# Side-chain substitutions in a nanobody against a DUF655 domain-containing protein

The target sequence, from a DUF655 domain-containing protein, was: MMSGFIKKRFYYEEFAIILSYNIPQKFIKEKRQQLYFPRLKEVYSQAIGKDYYTLLEIVSDPTIVLQKGETVYIGKGSPKVKRVSARLIYDELSDDAKLFLDEALRRLVKENEKKFVDFFNNAGPLSPRAHALEMLPRIGKKTVEKILFERNIKFFESYEDIKKRAGISNLEDIIFERLKIEVTSKEKLNFYLFAKGVQNTIEERTSI

The binder, a nanobody (VHH), started as: EVQLVESGGGLVQAGGSLRLSCVASGIDISSDTLAWYRQPPGNERDWVATITGSSTYYADSVKGRFTVSRDNAKNTLYLQMNSLEPEDTATYYCWDFDDNIWGQGTLVTVSS

Predicted complex (target, then binder):
């Protein structure tokens, strides 16, 4: 009924990778109003969303132990997560979370192969001087021309297919490096290719 | 069910103005990176304008004459085209970069 007219999509993360469990008080962002004075302390953790790379503060009961690197469901009815209490920018991560971020991002690059392959198949110009593919580190006009030529013959099916036909041996490192730039940049970038959650967090904080 | 539908094209004399609309249904585009492209008759599809977050970008050939904007309440992307030239004659498409969805296009013909 209303769903047939506009399908609401708010870039909500359903799954997140735990970057740091039980973070120090100084990193906690949630401002709490206590309807009852808590005798049980809630545990705050930092995580990165699996679909949009949103940096998150999440809350769990003290009896729940979350492991660094664990993927958890963060939607309604989560068995381990009471709520997502904040969206974060990189500088708000604890030192422990920052140290683990590279490993989490590399894992997400591996796990999200279809999404990144789709990017290579569909990317086009977004600005006067830049094809979206050229925004990747170490990808220049010659490599873009080869990518475009090969994808017009047949869409890429995998990372291995891109590496073979476009001649890009370090493809996953290139994707990781761009993703890390997007997640960790202090200032708003001109474009976000992948980290929509980060872009949305920064835009929300600056649009007011 | 998810689609983008362009409208507002038509015949206009050189020097005139048109406003194109791209209405999204089945998806909320208010936070998306969106672009306008155009395909002149018998030619390749050319990039025209992009809106991402609070930023806008324009091809050199349209800068100063065209304005991309969006109305989040109406889930709609706009292209305001002023000082139209015969070279602006094309089918205009909207594209959602984040979801890789294209509209079917709206024809703009600029007569001399």
């Amino acid at each position: 009924m209303m769903s047939g007219f506009i399908k609401k999509r708010f870039y909500y993360e359903e799954f997140a990778i735990i970057l740091s469990y039980n973070i120090p008080q100084k990193f906690i962002k949630e401002k709490r109003q206590q309807l009852y004075f808590p005798r049980l302390k809630e545990v705050y953790s930092q995580a990165i969303g699996k679909d949009y790379y949103t940096l998150l503060e999440i809350v769990s009961d003290p009896t729940i132990v979350l492991q660094k690197g664990e993927t958890v469901y963060i939607g309604k009815g989560s068995p381990k997560v009471k709520r997502v209490s904040a969206r974060l920018i990189y500088d708000e991560l604890s030192d422990d979370a920052k140290l683990f971020l590279d490993e989490a991002l590399r894992r997400l690059v591996k796990e999200n192969e279809k999404k990144f392959v789709d990017f290579f198949n569909n990317a086009g110009p977004l600005s006067p001087r830049a094809h979206a593919l050229e925004m990747l580190p170490r990808i220049g006009k010659k490599t873009v021309e080869k990518i475009l030529f090969e994808r017009n013959i047949k869409f890429f099916e995998s990372y291995e297919d891109i590496k073979k036909r476009a001649g890009i041996s370090n493809l996953e490192d290139i994707i990781f490096e761009r993703l890390k730039i997007e997640v960790t940049s202090k200032e708003k970038l001109n474009f976000y290719l992948f980290a929509k959650g980060v872009q949305n967090t920064i835009e929300e904080r600056t649009s007011i | 069910e998810v689609q983008l539908v362009e409208s507002g094209g038509g015949l206009v004399q050189a020097g005139g103005s048109l406003r194109l609309s791209c209405v999204a249904s089945g998806i909320d585009i208010s936070s998306d990176t969106l672009a306008w492209y155009r395909q002149p008759p018998g030619n390749e599809r050319d990039w025209v304008a992009t809106i991402t977050g609070s930023s806008t970008y324009y091809a050199d050939s349209v800068k100063g004459r065209f304005t991309v904007s969006r109305d989040n309440a109406k889930n709609t992307l706009y292209l305001q085209m002023n000082s139209l030239e015969p070279e602006d004659t094309a089918t205009y498409y909207c594209w959602d970069f984040d979801d890789n969805i294209w509209g079917q296009g709206t024809l703009v013909t600029v007569s001399s």

The site combined two target loops, around Pro125 to Pro128 and Asn190 to Phe194, with helical residues including Phe119, Asn122, Lys196 and Gln199. The nanobody met it with its three complementarity-determining regions (CDRs) and part of its framework. Residues are numbered sequentially along each chain, not by an antibody scheme.

All structures and outcomes were predicted computationally, not measured by experiment. Each trial made one substitution in the working design, meaning the best binder found up to that point.

## Trial 1. Position 32

Lysine in place of Asp32, in CDR1, was strongly disfavored by the calculation, so aspartate stayed. Both residues hydrogen-bonded to target Tyr11. Lysine also packed against it, and binder Asp28 gained contact with target Arg9. These contacts do not explain the result, although reversing the charge near target Lys196 may have been costly.

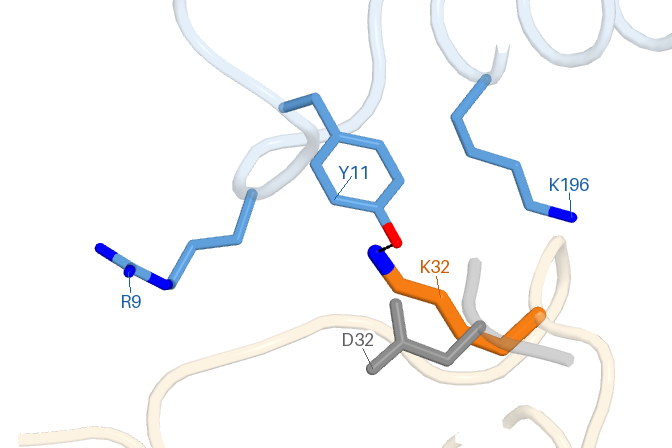
Lysine (orange) in place of Asp32 (gray), with target Arg9, Tyr11 and Lys196 (blue). The close-ups each come from a single predicted structure, whose polar contacts are dashed; the description keeps to bonds found in a majority of the models.

## Trial 2. Position 95

Phenylalanine in place of Trp95, in CDR3, ranked far lower. Tryptophan had only grazed target Asn122, Gly124, Pro125 and Leu126, yet the variant could not be placed reliably on the target. Such light contacts hardly account for this; the larger ring may have supported the shape of CDR3.

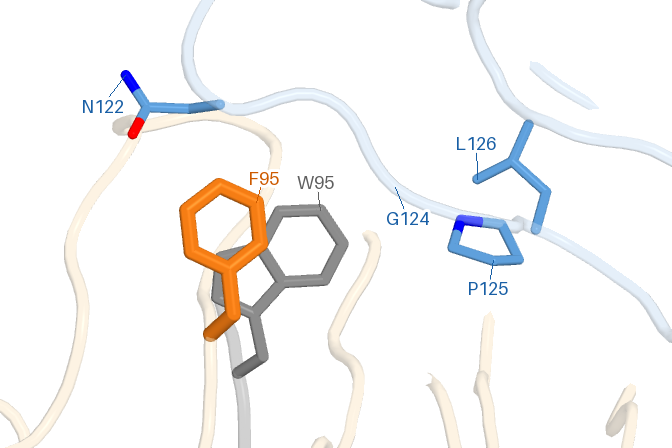
Phenylalanine in place of Trp95, with target Asn122, Pro125 and Leu126.

## Trial 3. Position 98

Tyrosine in place of Asp98, in CDR3, was predicted to stabilize the complex and entered the working design. Aspartate had lain against target Lys196 and formed a salt bridge with it. Tyrosine gave up the bridge but kept the packing and extended it to target Tyr192, Leu193 and Phe194. It also hydrogen-bonded to target Gln199 and the backbone of Tyr192. A broad ring tipped with a hydroxyl probably suited this mixture of nonpolar surface and polar groups.

The nanobody shifted as well. Its Asp28 gained packing and a hydrogen bond with target Tyr12, its Ser31 exchanged a backbone hydrogen bond to target Lys196 for a bond to Asn200, and its Asp32 lost the bond to target Tyr11. Some of the benefit may therefore have arisen away from position 98.

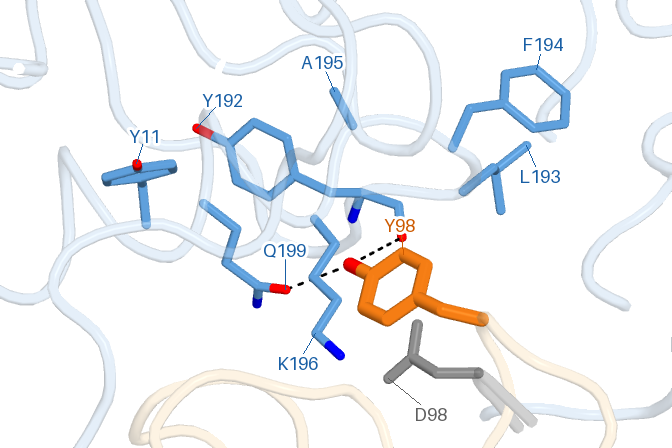
Tyrosine in place of Asp98, with target Tyr192, Leu193, Phe194, Lys196 and Gln199.

## Trial 4. Position 54

With isoleucine in place of Ser54, in CDR2, predicted binding was much weaker. Serine had hydrogen-bonded to target Lys188, and the variant gave no trustworthy model of the complex. Isoleucine is bulkier and has no hydroxyl, so it probably removed that bond while putting hydrocarbon beside a charged group.

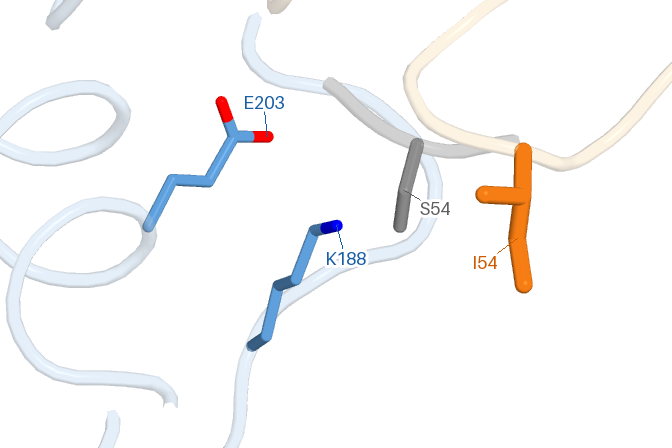
Isoleucine in place of Ser54, with target Lys188 and Glu203.

## Trial 5. Position 57

Valine in place of Tyr57, in CDR2, had a large negative predicted effect. Tyrosine had rested against target Ser127 and Phe191, spanning the two loops of the site. The variant's placement was uncertain, but valine was plausibly too short to reach both.

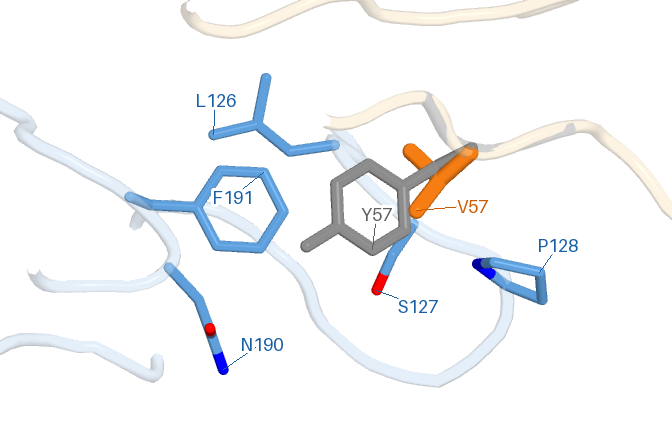
Valine in place of Tyr57, overlaid on the working design's pose, with target Ser127 and Phe191.

## Trial 6. Position 99

Histidine in place of Asp99, in CDR3, was predicted to destabilize the complex severely. Aspartate had packed against target Tyr52, hydrogen-bonded to it and formed a salt bridge with target Lys196. No dependable arrangement emerged for histidine. It carries no negative charge, so loss of the ion pair was a likely cause.

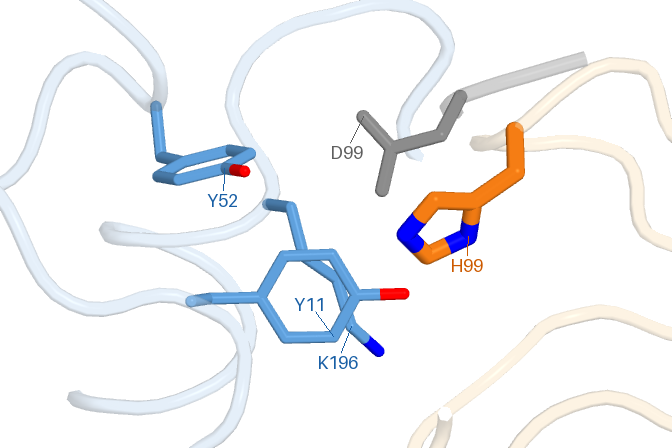
Histidine in place of Asp99, with target Tyr11, Tyr52 and Lys196.

## Trial 7. Position 98

Valine in place of Tyr98 ranked far below the working design, and its position on the target was poorly defined. Tyrosine had covered target Tyr192 to Phe194 and reached Gln199. A short, branched hydrocarbon presumably could neither fill that space nor replace the hydrogen bonds.

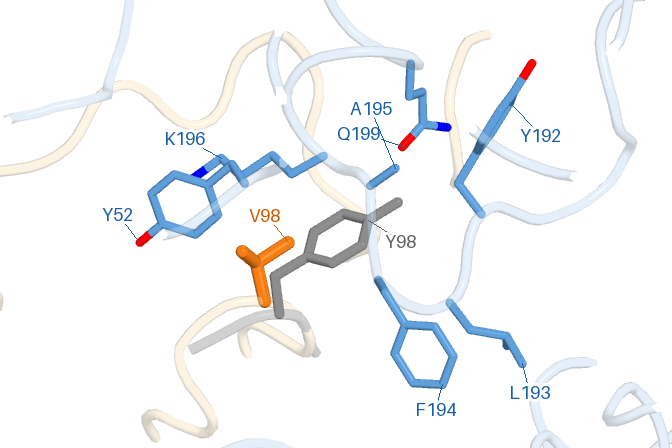
Valine in place of Tyr98, overlaid on the working design's pose, with target Tyr192, Phe194 and Gln199.

## Trial 8. Position 57

Serine in place of Tyr57 was heavily disfavored by the calculation and yielded no reliable complex. Serine retains a hydroxyl but lacks the ring of the tyrosine that had met target Ser127 and Phe191. Together with the valine result, this suggested a need for reach and packing surface.

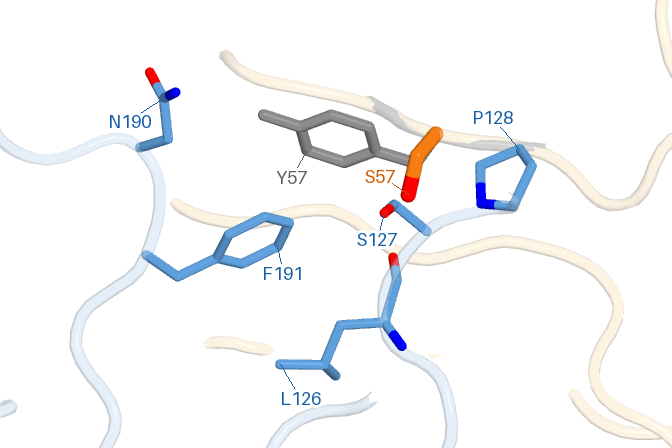
Serine in place of Tyr57, overlaid on the working design's pose, with target Ser127 and Phe191.

## Trial 9. Position 98

Leucine in place of Tyr98 made predicted binding far weaker and left the binding geometry in doubt. Leucine is larger than valine, but it is not flat, and its side chain cannot hydrogen-bond to target Gln199 or the Tyr192 backbone. Hydrophobic bulk alone appeared insufficient.

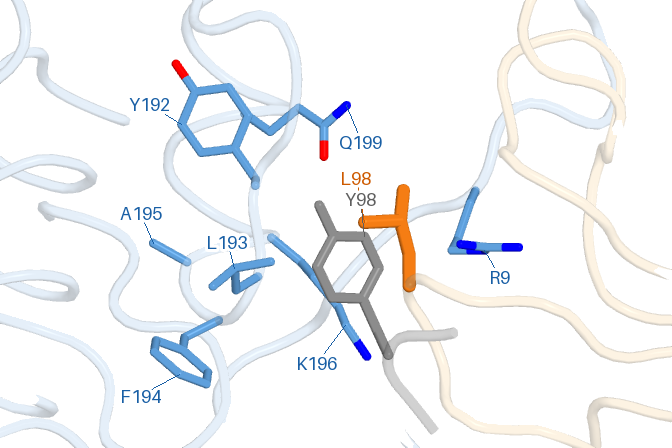
Leucine in place of Tyr98, with target Tyr192, Leu193, Lys196 and Gln199.

## Trial 10. Position 98

For threonine in place of Tyr98, the predicted effect was strongly negative, and no convincing fit was found. Threonine carries its hydroxyl close to the backbone. It probably fell short of tyrosine's polar partners while offering little surface to target Leu193 and Phe194.

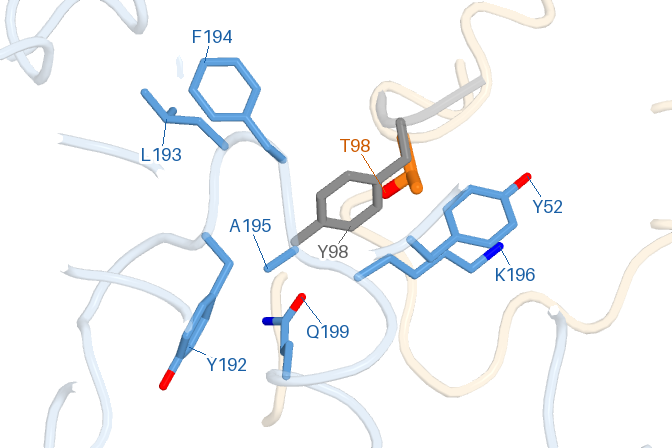
Threonine in place of Tyr98, overlaid on the working design's pose, with target Leu193, Phe194 and Gln199.

## Trial 11. Position 97

Asparagine in place of Phe97, in CDR3, was predicted to destabilize the complex greatly. Phenylalanine had occupied a hydrophobic patch formed by target Phe119, Leu126, Ala132 and Leu193. The variant could not be modelled with confidence, but a small amide would be expected to cover this patch poorly and to shed water without finding good hydrogen-bond partners.

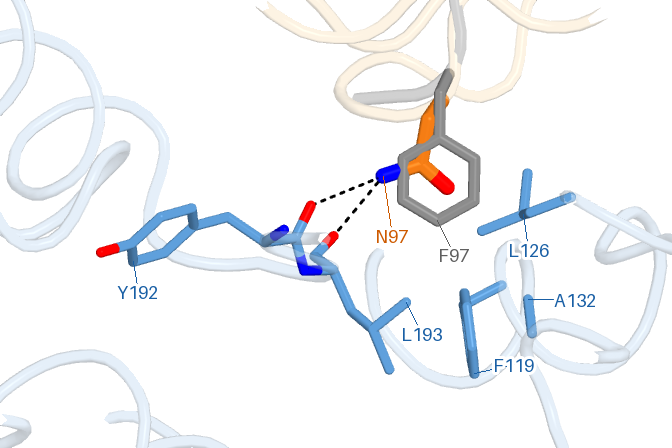
Asparagine in place of Phe97, with target Phe119, Leu126, Ala132 and Leu193.

## Trial 12. Position 57

Asparagine in place of Tyr57 ranked much lower, with no settled orientation on the target. Its amide apparently could not reproduce the packing against target Ser127 and Phe191. Smaller side chains, polar and nonpolar alike, had now fared badly here, which pointed to the size or shape of the ring.

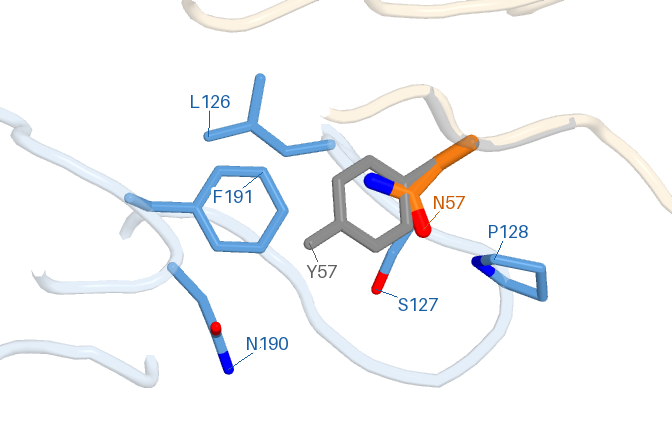
Asparagine in place of Tyr57, overlaid on the working design's pose, with target Ser127 and Phe191.

## Trial 13. Position 100

The calculation strongly disfavored leucine in place of Asn100, in CDR3. Asparagine had lain against target Asn122, whereas the variant's contacts could not be established. The two side chains are broadly similar in size, so lost polarity beside the target's amide was a reasonable explanation.

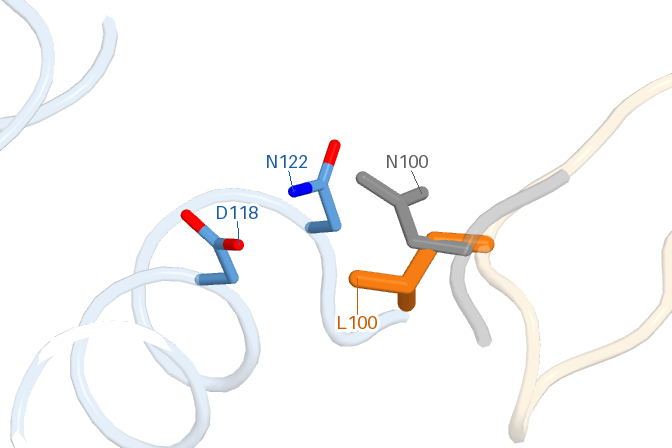
Leucine in place of Asn100, with target Asp118 and Asn122.

## Trial 14. Position 98

With glutamate in place of Tyr98, predicted binding was much weaker and the modelled complex was unreliable. Glutamate might in principle have paired with target Lys196, as the original aspartate had. Both acids ranked below tyrosine, however, suggesting that charge here was worth less than the ring's fit along target Tyr192 to Phe194.

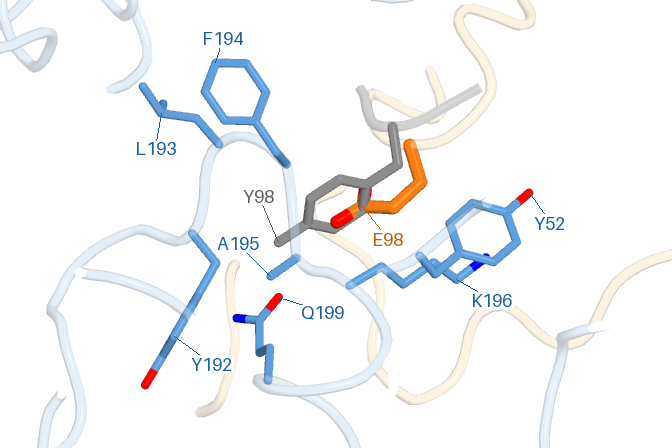
Glutamate in place of Tyr98, overlaid on the working design's pose, with target Tyr192, Phe194 and Lys196.

## Trial 15. Position 33

Valine in place of Thr33, in CDR1, ranked far lower and gave no well-defined complex. Threonine had made only glancing contact with target Leu126, Tyr192 and Gln199, which left the size of the loss unexplained. Because valine has nearly the same shape, the hydroxyl may have helped organize the binder locally.

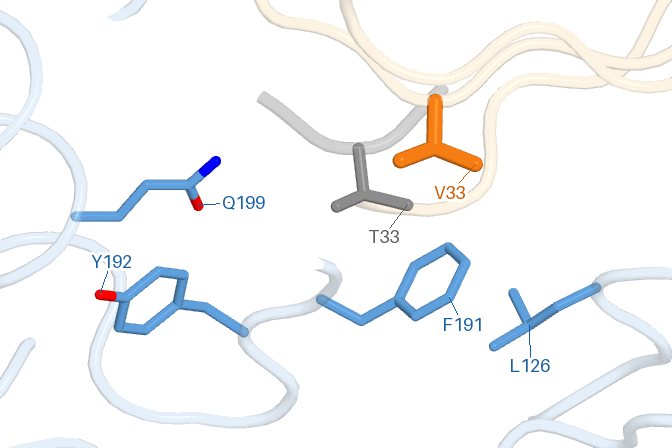
Valine in place of Thr33, with target Leu126, Tyr192 and Gln199.

## Trial 16. Position 31

Tyrosine in place of Ser31, in CDR1, was favored by the calculation and joined Tyr98 in the working design. Serine had hydrogen-bonded to target Asn200 and packed against Asn200 and Glu203. Tyrosine lost that bond but kept the packing, extended it to target Glu204 and formed a hydrogen bond from its own backbone to target Gln199. Broader coverage of this helix, together with the new bond, probably outweighed the loss.

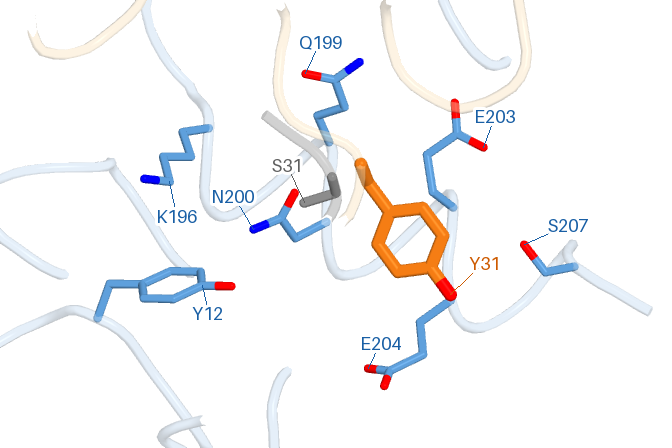
Tyrosine in place of Ser31, with target Gln199, Asn200, Glu203 and Glu204.

## Trial 17. Position 100

Histidine in place of Asn100 had a positive predicted effect and was retained. It preserved asparagine's contact with target Asn122 and also reached target Asp118. Elsewhere, the backbone of binder Asp28 gained a hydrogen bond to target Tyr12. Unlike leucine, histidine offers a flat surface that remains polar, which may explain why it suited these neighbors.

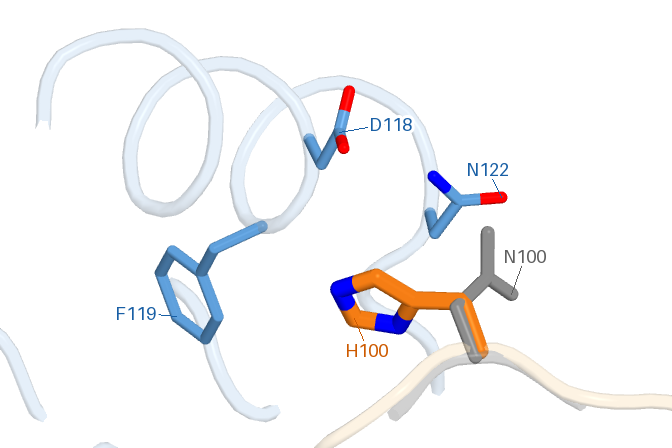
Histidine in place of Asn100, with target Asp118, Phe119 and Asn122.

## The final design and the target's preferences

The best design combined Tyr31, Tyr98 and His100. It ranked far higher than the starting nanobody, and its interface was predicted with confidence.

Its sequence was: EVQLVESGGGLVQAGGSLRLSCVASGIDISYDTLAWYRQPPGNERDWVATITGSSTYYADSVKGRFTVSRDNAKNTLYLQMNSLEPEDTATYYCWDFYDHIWGQGTLVTVSS

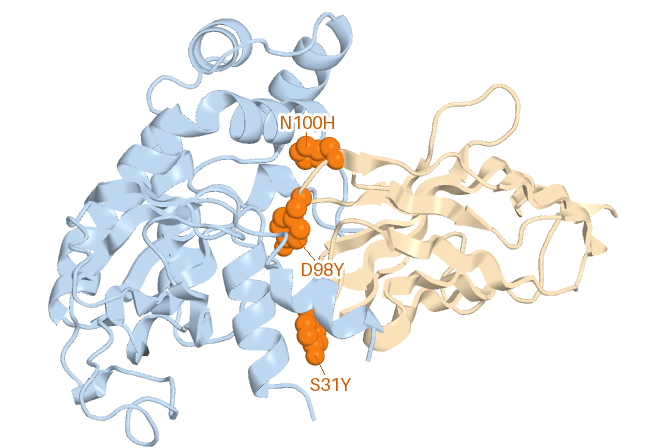
The final complex, with the target pale blue, the binder pale orange and the side chains that differ from the start as orange spheres.

The predictions favored a binder with aromatic side chains at the center of the interface. Phe97 covered the hydrophobic patch around target Phe119 and Leu193, Tyr57 spanned target Ser127 and Phe191, and Tyr98 combined packing along target Tyr192 to Phe194 with hydrogen bonding. Against the polar helical surfaces, rings bearing polar groups were preferred: Tyr31 beside target Asn200, Glu203 and Glu204, and His100 beside target Asp118 and Asn122.

The calculation also favored keeping the binder's Asp32 and Asp99. In the final model, the former made a salt bridge with target Lys196 and the latter hydrogen-bonded to target Tyr52. Binder Thr33, Ser54 and Trp95 were worth retaining despite modest contacts, although each was compared with only one alternative. Binder Trp47, Thr50 and Thr52 also lined the interface but were never varied.

On these predictions, the changes to avoid in the binder were smaller, nonaromatic residues at positions 57, 97 and 98, purely hydrocarbon side chains at 33, 54 and 100, a smaller ring at 95, and loss of the negative charge at 32 or 99.